Interviewer: The target is coenzyme PQQ synthesis protein D (PqqD) from Pseudonocardiaceae.

Target sequence: MILRLHPEVSTVDTEEAMVLVDQRSGRSWQLNRTGAVLLRTMLAGHSTEEVANQLSHWCAVPRDQAVADVDELINRLRVAGLLTRA

Starting nanobody, numbered sequentially: QVQLQESGGGLVQAGGSLRLTCALSERTASSYVVGWFRQPPGKEREFVASLSWRGDETHYTDSVKGRFTISRDNAENTLYLQMNSLKTEDTAVYYCAAGPPFGWGFEEDYDYWGQGTQVTVSS

Co-folded model of the target and the binder:
């Protein structure tokens, strides 16, 4: 599945985080460094499996936990209305 | 389901120190972001500090930087908040919280919450 942000959502990188700004509402969301790397990797077209493997390595957690964490990131972005359905 | 239990609150004079403890019930905290929030009297609950469980990525609200330190003990599945140089403005109910490893500063980032522990700083 290819992940895409809604066209009116922009991203701003900072030293400690990534900020997503929803231009429709003016609301912002923050991802920590781990979340920012994972989101960038998914937006670049990598599969959720590839992203989960990266998280498993980076966080030193079991792969099935990493898969669940990636799925949760996607779900949170979707519920917040920040993704398109393609 | 993760349950969180705060302890270590109490009454302390301004300039003093306290250490808050948060025990987490499940080992799944190894991938969670954990944090502390506080609710001062008559105000909305506000972010204090967070820690990425995978490492030492920490964030603090500006008013506590240099005075408060968040830390953890993975072996005991425990989160700490060391509060030094306390001010009367730090008086609040302090809550620990846990959520997926991607956020840090908003209540919406956290799925699980403790019941809170009272910290009172007297002048």
């Amino acid at each position: 599945m290819i992940l895409r942000l809604h066209p009116e959502v922009s991203t701003v990188d900072t030293e400690e985080a990534m900020v997503l700004v929803d231009q429709r509402s003016g609301r912002s969301w923050q991802l920590n460094r781990t979340g920012a790397v994972l989101l960038r990797t998914m937006l670049a077209g990598h599969s959720t499996e590839e992203v989960a493997n990266q998280l498993s390595h980076w966080c030193a957690v079991p792969r099935d936990q990493a898969v669940a964490d990636v799925d949760e990131l996607i779900n949170r972005l979707r519920v917040a209305g920040l993704l398109t359905r393609a | 389901q993760v349950q969180l239990q705060e302890s270590g609150g109490g009454l302390v004079q301004a300039g003093g120190s306290l250490r808050l403890t948060c025990a987490l019930s499940e080992r799944t905290a190894s991938s969670y972001v954990v944090g502390w929030f506080r609710q001062p009297p008559g105000k909305e609950r506000e972010f204090v500090a967070s820690l990425s469980w995978r490492g030492d990525e920490t964030h603090y609200t500006d008013s506590v930087k240099g005075r408060f330190t968040i830390s953890r003990d993975n072996a005991e599945n425990t989160l700490y908040l060391q509060m030094n140089s306390l001010k009367t403005e730090d008086t609040a109910v302090y809550y620990c919280a846990a959520g997926p490893p991607f956020g840090w500063g908003f209540e919406e980032d956290y799925d699980y919450w403790g019941q809170g522990t009272q910290v009172t700083v007297s002048s």

Designer: Every structure and binding verdict here comes from computation, not experiment.

Interviewer: The first step edits the nanobody's CDR3 loop, with glutamate in place of Pro101 and glutamine in place of Gly103. What happens?

Designer: The pair is predicted to be deleterious. Neither the starting design nor this variant docks convincingly, so contacts cannot say why. The starting design remains the template, the best so far and the base for edits.

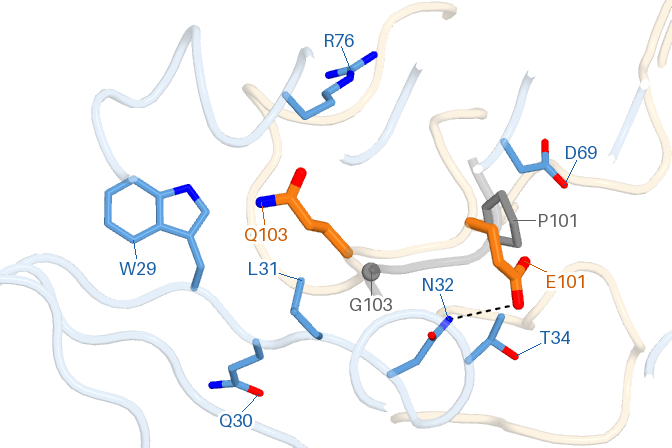
Glutamate for Pro101 and glutamine for Gly103 near target Gln30, Asn32 and Asp69, with old side chains gray, new ones orange and target residues blue. Dashes in these pictures mark polar contacts in a single prediction; the text goes by what most predictions agree on, which may be fewer bonds.

Interviewer: What about methionine in place of Phe102, in the same loop?

Designer: That is expected to be a weaker binder, and is dropped. A flexible chain replaces a flat ring, but again there is no reliable pose to interpret.

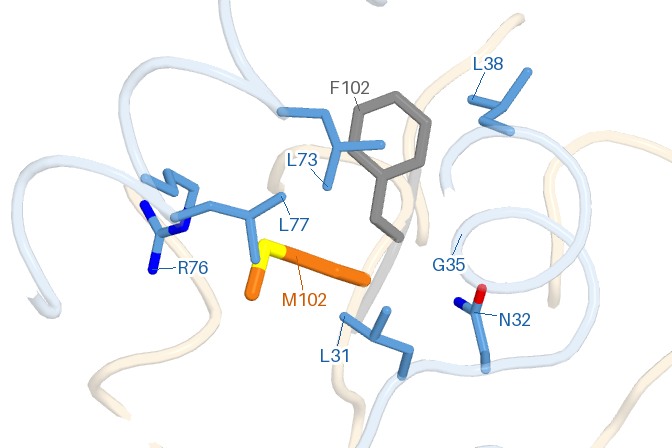
Methionine for Phe102, with target Leu31, Leu38 and Leu73.

Interviewer: And leucine in place of Ser52 in CDR2, with tyrosine in place of Trp104 in CDR3?

Designer: These are predicted to be beneficial, and both enter the template. A credible pose appears. Tyr104 rests against the target's Ala17, Gln30, Leu31 and Asn32 and hydrogen-bonds to Gln30, while Leu52 only grazes target Thr34. The smaller aromatic may fit those strands better, though the edits' effects cannot be separated.

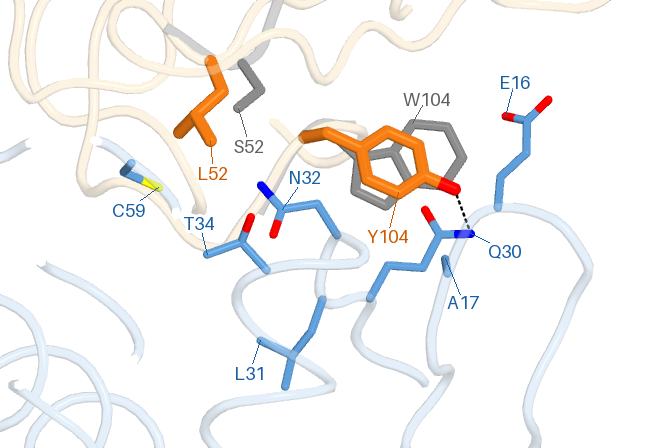
Leucine for Ser52 and tyrosine for Trp104, with target Ala17, Gln30, Asn32 and Thr34.

Interviewer: How does glutamine in place of Pro101 fare, with phenylalanine in place of Tyr104?

Designer: A weaker binder is expected, so the template stays. Pro101 lies against the target's Asp69 and bonds through its backbone to Asn32, but the variant has no dependable pose. Losing proline's rigidity or tyrosine's hydroxyl could be responsible.

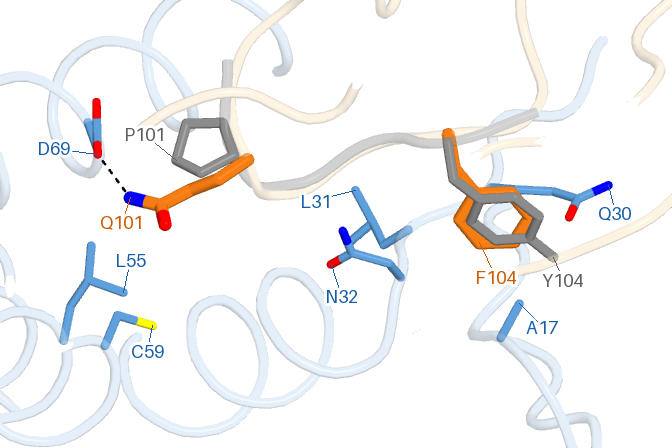
Glutamine for Pro101 and phenylalanine for Tyr104, with target Gln30, Asn32 and Asp69.

Interviewer: Further along CDR3, what about leucine in place of Phe106 and serine in place of Asp111?

Designer: The change is predicted to be neutral and is not kept. Leucine retains the ring's contact with target Gln30 but loses Trp29. Serine gives up a salt bridge to target Arg76, yet also removes a negative charge near target Glu72, so those effects may cancel.

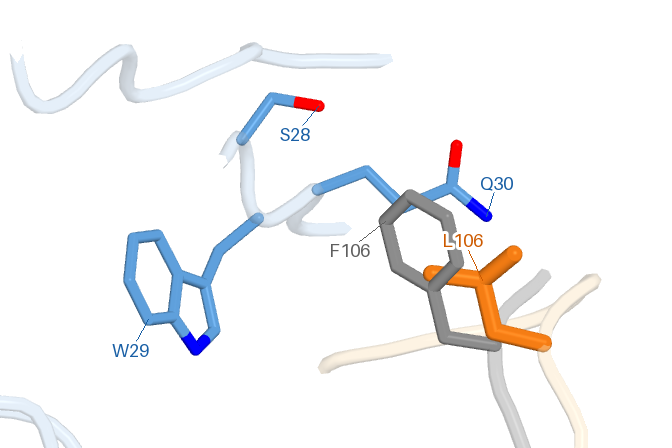
Leucine for Phe106, with target Ser28, Trp29 and Gln30.

Interviewer: Suppose there is asparagine in place of both Glu57 in CDR2 and Asp109 in CDR3?

Designer: This too is predicted to be neutral, leaving the template unchanged. Glu57 hydrogen-bonds to the target's Arg33 and Thr34, and Asp109's backbone to Arg76, whereas the asparagines make only glancing contacts. Tyr104 switches to a backbone-to-backbone bond with target Gln30, which might compensate. Neither charge appears essential.

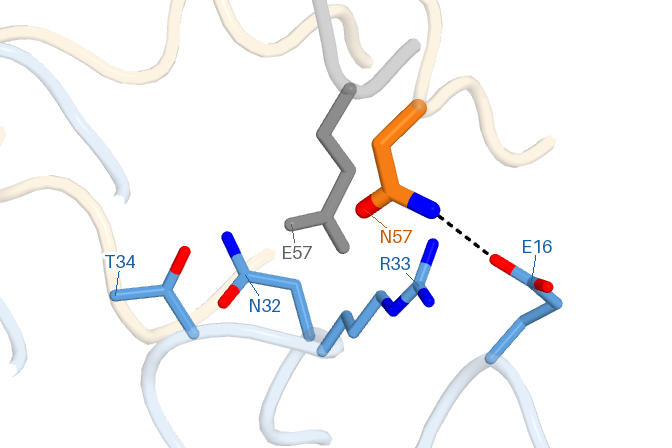
Asparagine for Glu57, with target Glu16, Asn32, Arg33 and Thr34.

Interviewer: What does aspartate in place of Pro100 do to CDR3?

Designer: It is predicted to be strongly deleterious and is discarded. Pro100 sits against Glu72 and Arg76 on a target helix, and with aspartate the pose becomes uncertain. The edit plausibly loosens the loop while bringing a like charge toward Glu72.

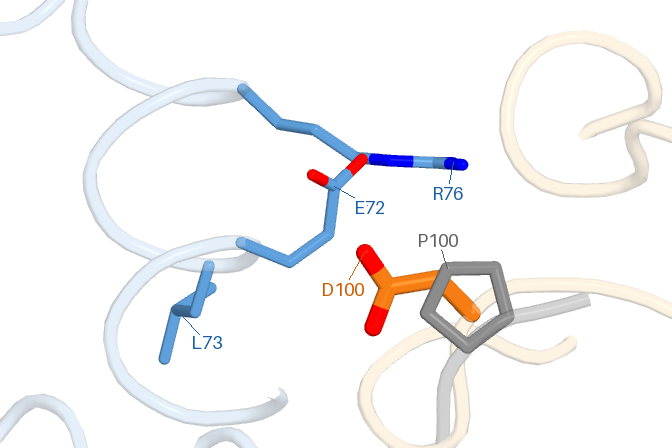
Aspartate for Pro100, overlaid on the template's pose, with target Glu72, Leu73 and Arg76.

Interviewer: And leucine in place of Gly103, together with asparagine in place of Phe106?

Designer: This is expected to be a much stronger binder, and becomes the template. Gly103 offers only a backbone bond to target Asn32, while leucine nestles against target Leu31 and Arg76, probably filling space between strand and helix. Asn106 trades contact with the target's Trp29 and Gln30 for a hydrogen bond to the backbone of Ser28. Tyr104 now pairs its backbone with Gln30's instead of bonding through its side chain. The gain belongs to the two edits jointly.

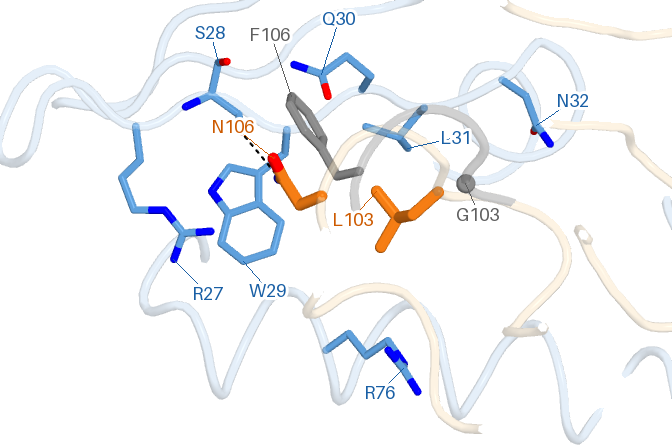
Leucine for Gly103 and asparagine for Phe106, with target Ser28, Trp29, Leu31 and Arg76.

Interviewer: Back in CDR2, how about aspartate in place of Glu57?

Designer: The prediction is neutral, so glutamate stays. The shorter acid keeps the hydrogen bond to target Arg33's backbone but no longer lies against Asn32 and Arg33. The nanobody's His59 picks up contact with Asn32 and a bond to target Glu16's backbone, perhaps making up the difference.

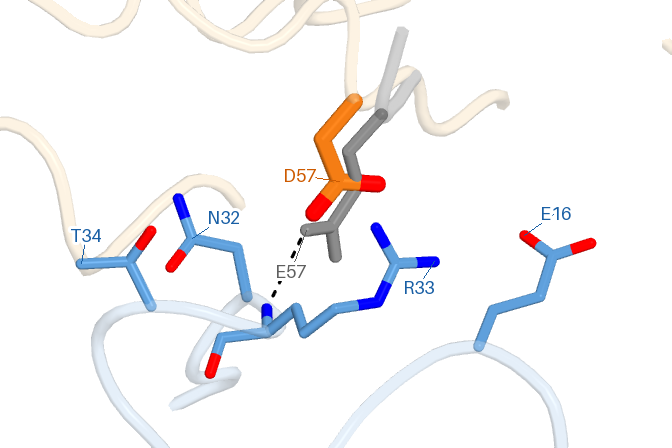
Aspartate for Glu57, with target Glu16, Asn32 and Arg33.

Interviewer: What follows from proline in place of Glu108, in CDR3?

Designer: A far weaker binder is expected, and the edit is left behind. Glu108 forms a salt bridge with the target's Arg27 and a backbone bond to Arg76; proline merely brushes both. It removes the charge and restricts the backbone, and either could be costly.

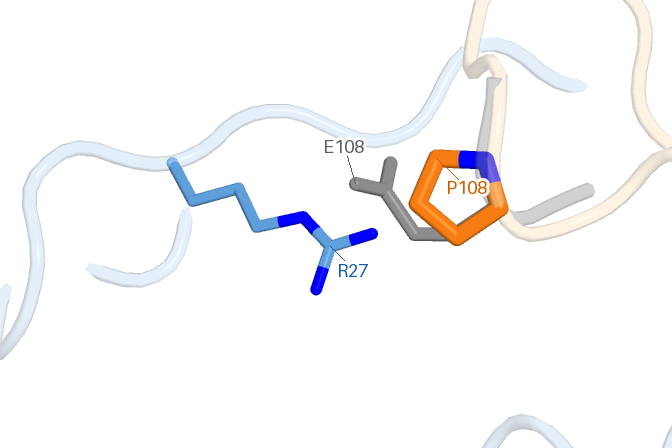
Proline for Glu108, with target Arg27.

Interviewer: What about leucine in place of both Phe102 and Asn106?

Designer: The combination is predicted to be strongly deleterious, so the template holds. Leu102 keeps the backbone pairing with target Asn32 and touches Thr34, Gly35, Leu38 and Leu73, but loses the ring's contacts with Asp69 and Glu72. Leu106 leans on target Trp29 and cannot make asparagine's bond to Ser28. Either loss may matter.

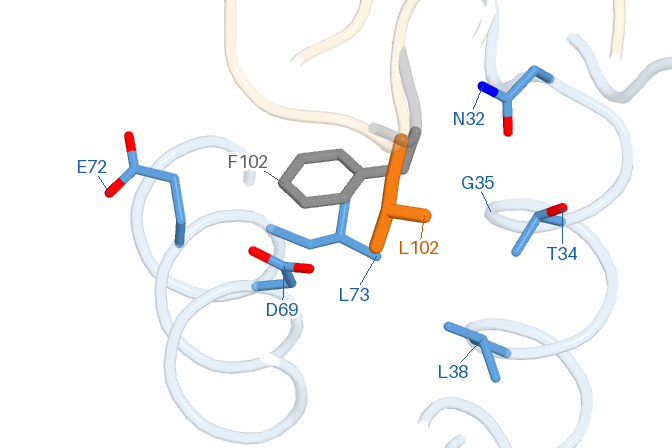
Leucine for Phe102, with target Asn32, Leu38, Asp69 and Leu73.

Interviewer: And glycine in place of Leu52, with alanine in place of Leu103?

Designer: That is expected to be a much weaker binder, and both leucines stay. Position 52 loses only a faint touch on target Asn32 and Thr34. Ala103 bonds through its backbone to Asn32 but gives up the target's Leu31 and Arg76, and Tyr104's backbone pairing with Gln30 disappears. I suspect the lost bulk at 103, although glycine could also unsettle CDR2.

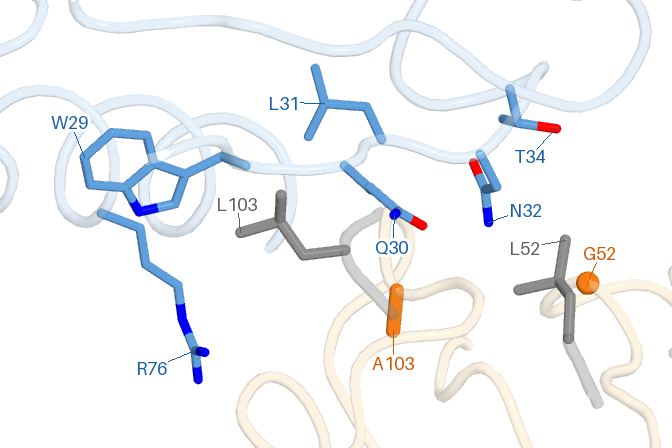
Glycine for Leu52 and alanine for Leu103, with target Leu31, Asn32, Thr34 and Arg76.

Interviewer: How does proline in place of Tyr110 turn out, in CDR3?

Designer: It is predicted to be neutral and is not adopted. Tyrosine only skims target Arg76, and proline makes no lasting contact. Some neighbouring contacts go while others appear, including a bond from the nanobody's Ser31 to target Gln65. Position 110 seems peripheral.

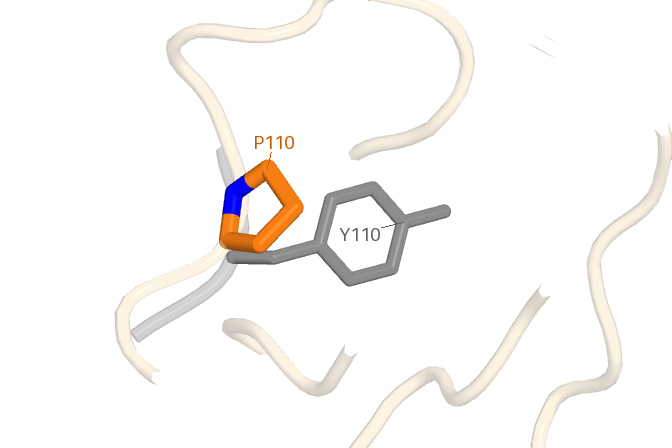
Proline for Tyr110, with no target residue near enough to draw.

Interviewer: What about asparagine in place of His59, in CDR2?

Designer: The edit is predicted to be beneficial and joins the template. Histidine simply lies against the target's Glu16, whereas asparagine hydrogen-bonds to its backbone. The nanobody's Glu57 also gains bonds to target Thr34, though Pro101 loses its backbone bond to Asn32. The compact amide may let CDR2 sit more snugly.

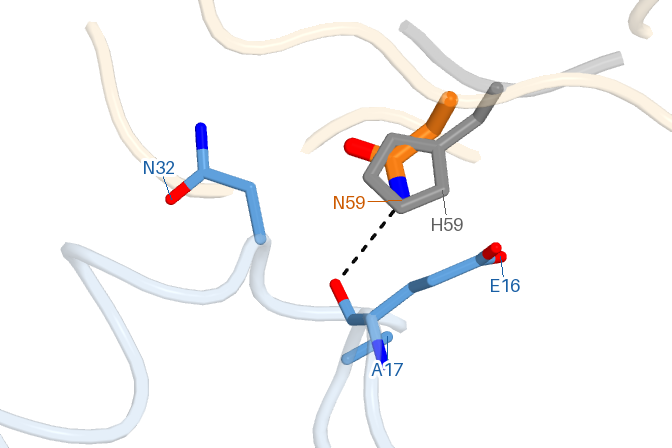
Asparagine for His59, with target Glu16, Ala17 and Asn32.

Interviewer: And tryptophan in place of Arg54 in CDR2, with arginine in place of Pro101 in CDR3?

Designer: This variant is expected to be a weaker binder and is set aside. Arg101 adds a salt bridge to target Asp69 and a backbone bond to Asn32. However, Arg54's bond to target Ala60's backbone and its contact with Val61 are lost, with tryptophan just grazing Cys59. Glu108's backbone bond to target Arg76 also goes. The new salt bridge apparently cannot offset these losses, or perhaps that of proline's stiffness.

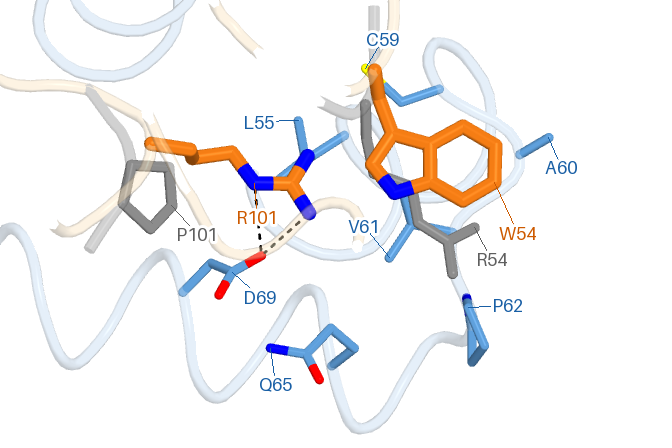
Tryptophan for Arg54 and arginine for Pro101, with target Cys59, Ala60, Val61 and Asp69.

Interviewer: What happens with proline in place of Tyr104?

Designer: It is predicted to be severely deleterious, so tyrosine stays. No trustworthy pose remains. Proline lacks both the aromatic surface that covers target Ala17 and Gln30 to Asn32 and a backbone NH, so it probably disrupts the pairing with Gln30 as well.

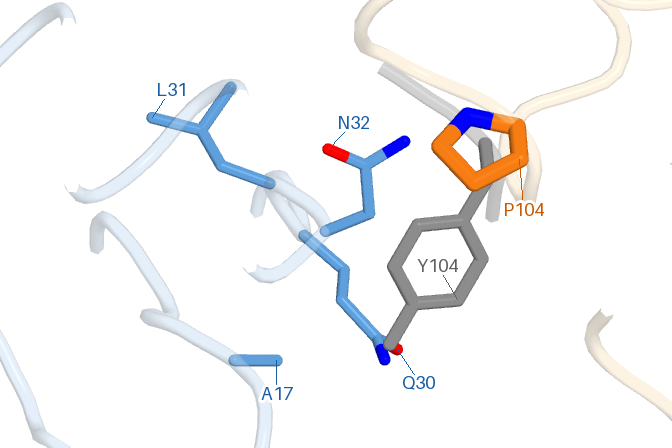
Proline for Tyr104, with target Ala17, Gln30, Leu31 and Asn32.

Interviewer: How about serine in place of Arg54, with histidine in place of Asn59?

Designer: The expectation is a weaker binder, and neither edit is kept. Serine loses the target's Ala60 and Val61 and scarcely reaches Cys59. Restoring histidine removes the bond to target Glu16's backbone, and Glu57's bonds to Thr34 vanish, mirroring the earlier step at 59. That reversal could explain the result without serine contributing.

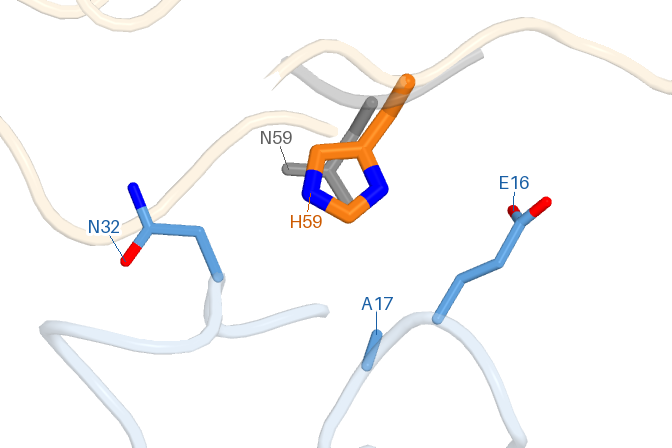
Histidine for Asn59, with target Glu16, Ala17 and Asn32.

Interviewer: Which design is best overall?

Designer: The template carrying Leu52, Asn59, Leu103, Tyr104 and Asn106. It is expected to be a much stronger binder than the starting nanobody, and its modelled interface is well defined.

Final sequence: QVQLQESGGGLVQAGGSLRLTCALSERTASSYVVGWFRQPPGKEREFVASLLWRGDETNYTDSVKGRFTISRDNAENTLYLQMNSLKTEDTAVYYCAAGPPFLYGNEEDYDYWGQGTQVTVSS

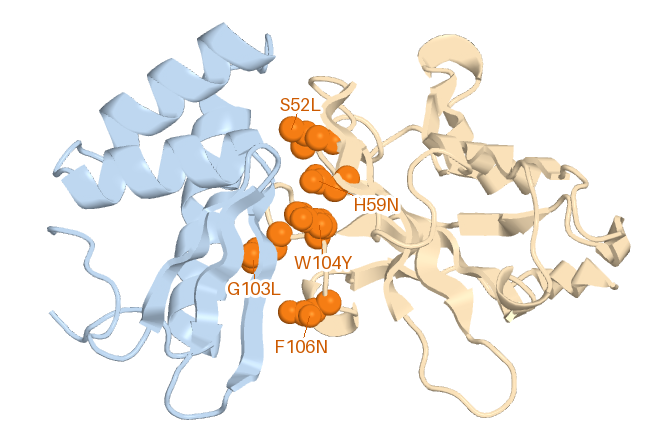
The whole final complex, with the target pale blue, the nanobody pale orange and side chains that differ from the start as orange spheres.

Interviewer: So what does this target want from a binder?

Designer: The predictions favor a CDR3 that pairs its backbone with the target's strand at Gln30 and Asn32 while laying large hydrophobic side chains around it. Phe102 reaches into the helices around target Leu38, Leu55 and Leu73, Leu103 spans target Leu31, Leu73 and Arg76, and Tyr104 covers the strand surface. Prolines are favored at 100 and 101, probably to hold the loop's shape.

Around that core, the predictions favor polar groups that meet the target's backbone: the nanobody's Asn106 at Ser28, Asn59 at Glu16 and Arg54 at Ala60. They also favor glutamate at 108, facing target Arg27. Nanobody positions 57 and 109 to 111 appear more tolerant.

The edits to avoid are aspartate at 100 and proline at 104 or 108. Shrinking 102 or 103 and replacing Arg54 also look unfavorable, though that evidence comes mostly from paired edits.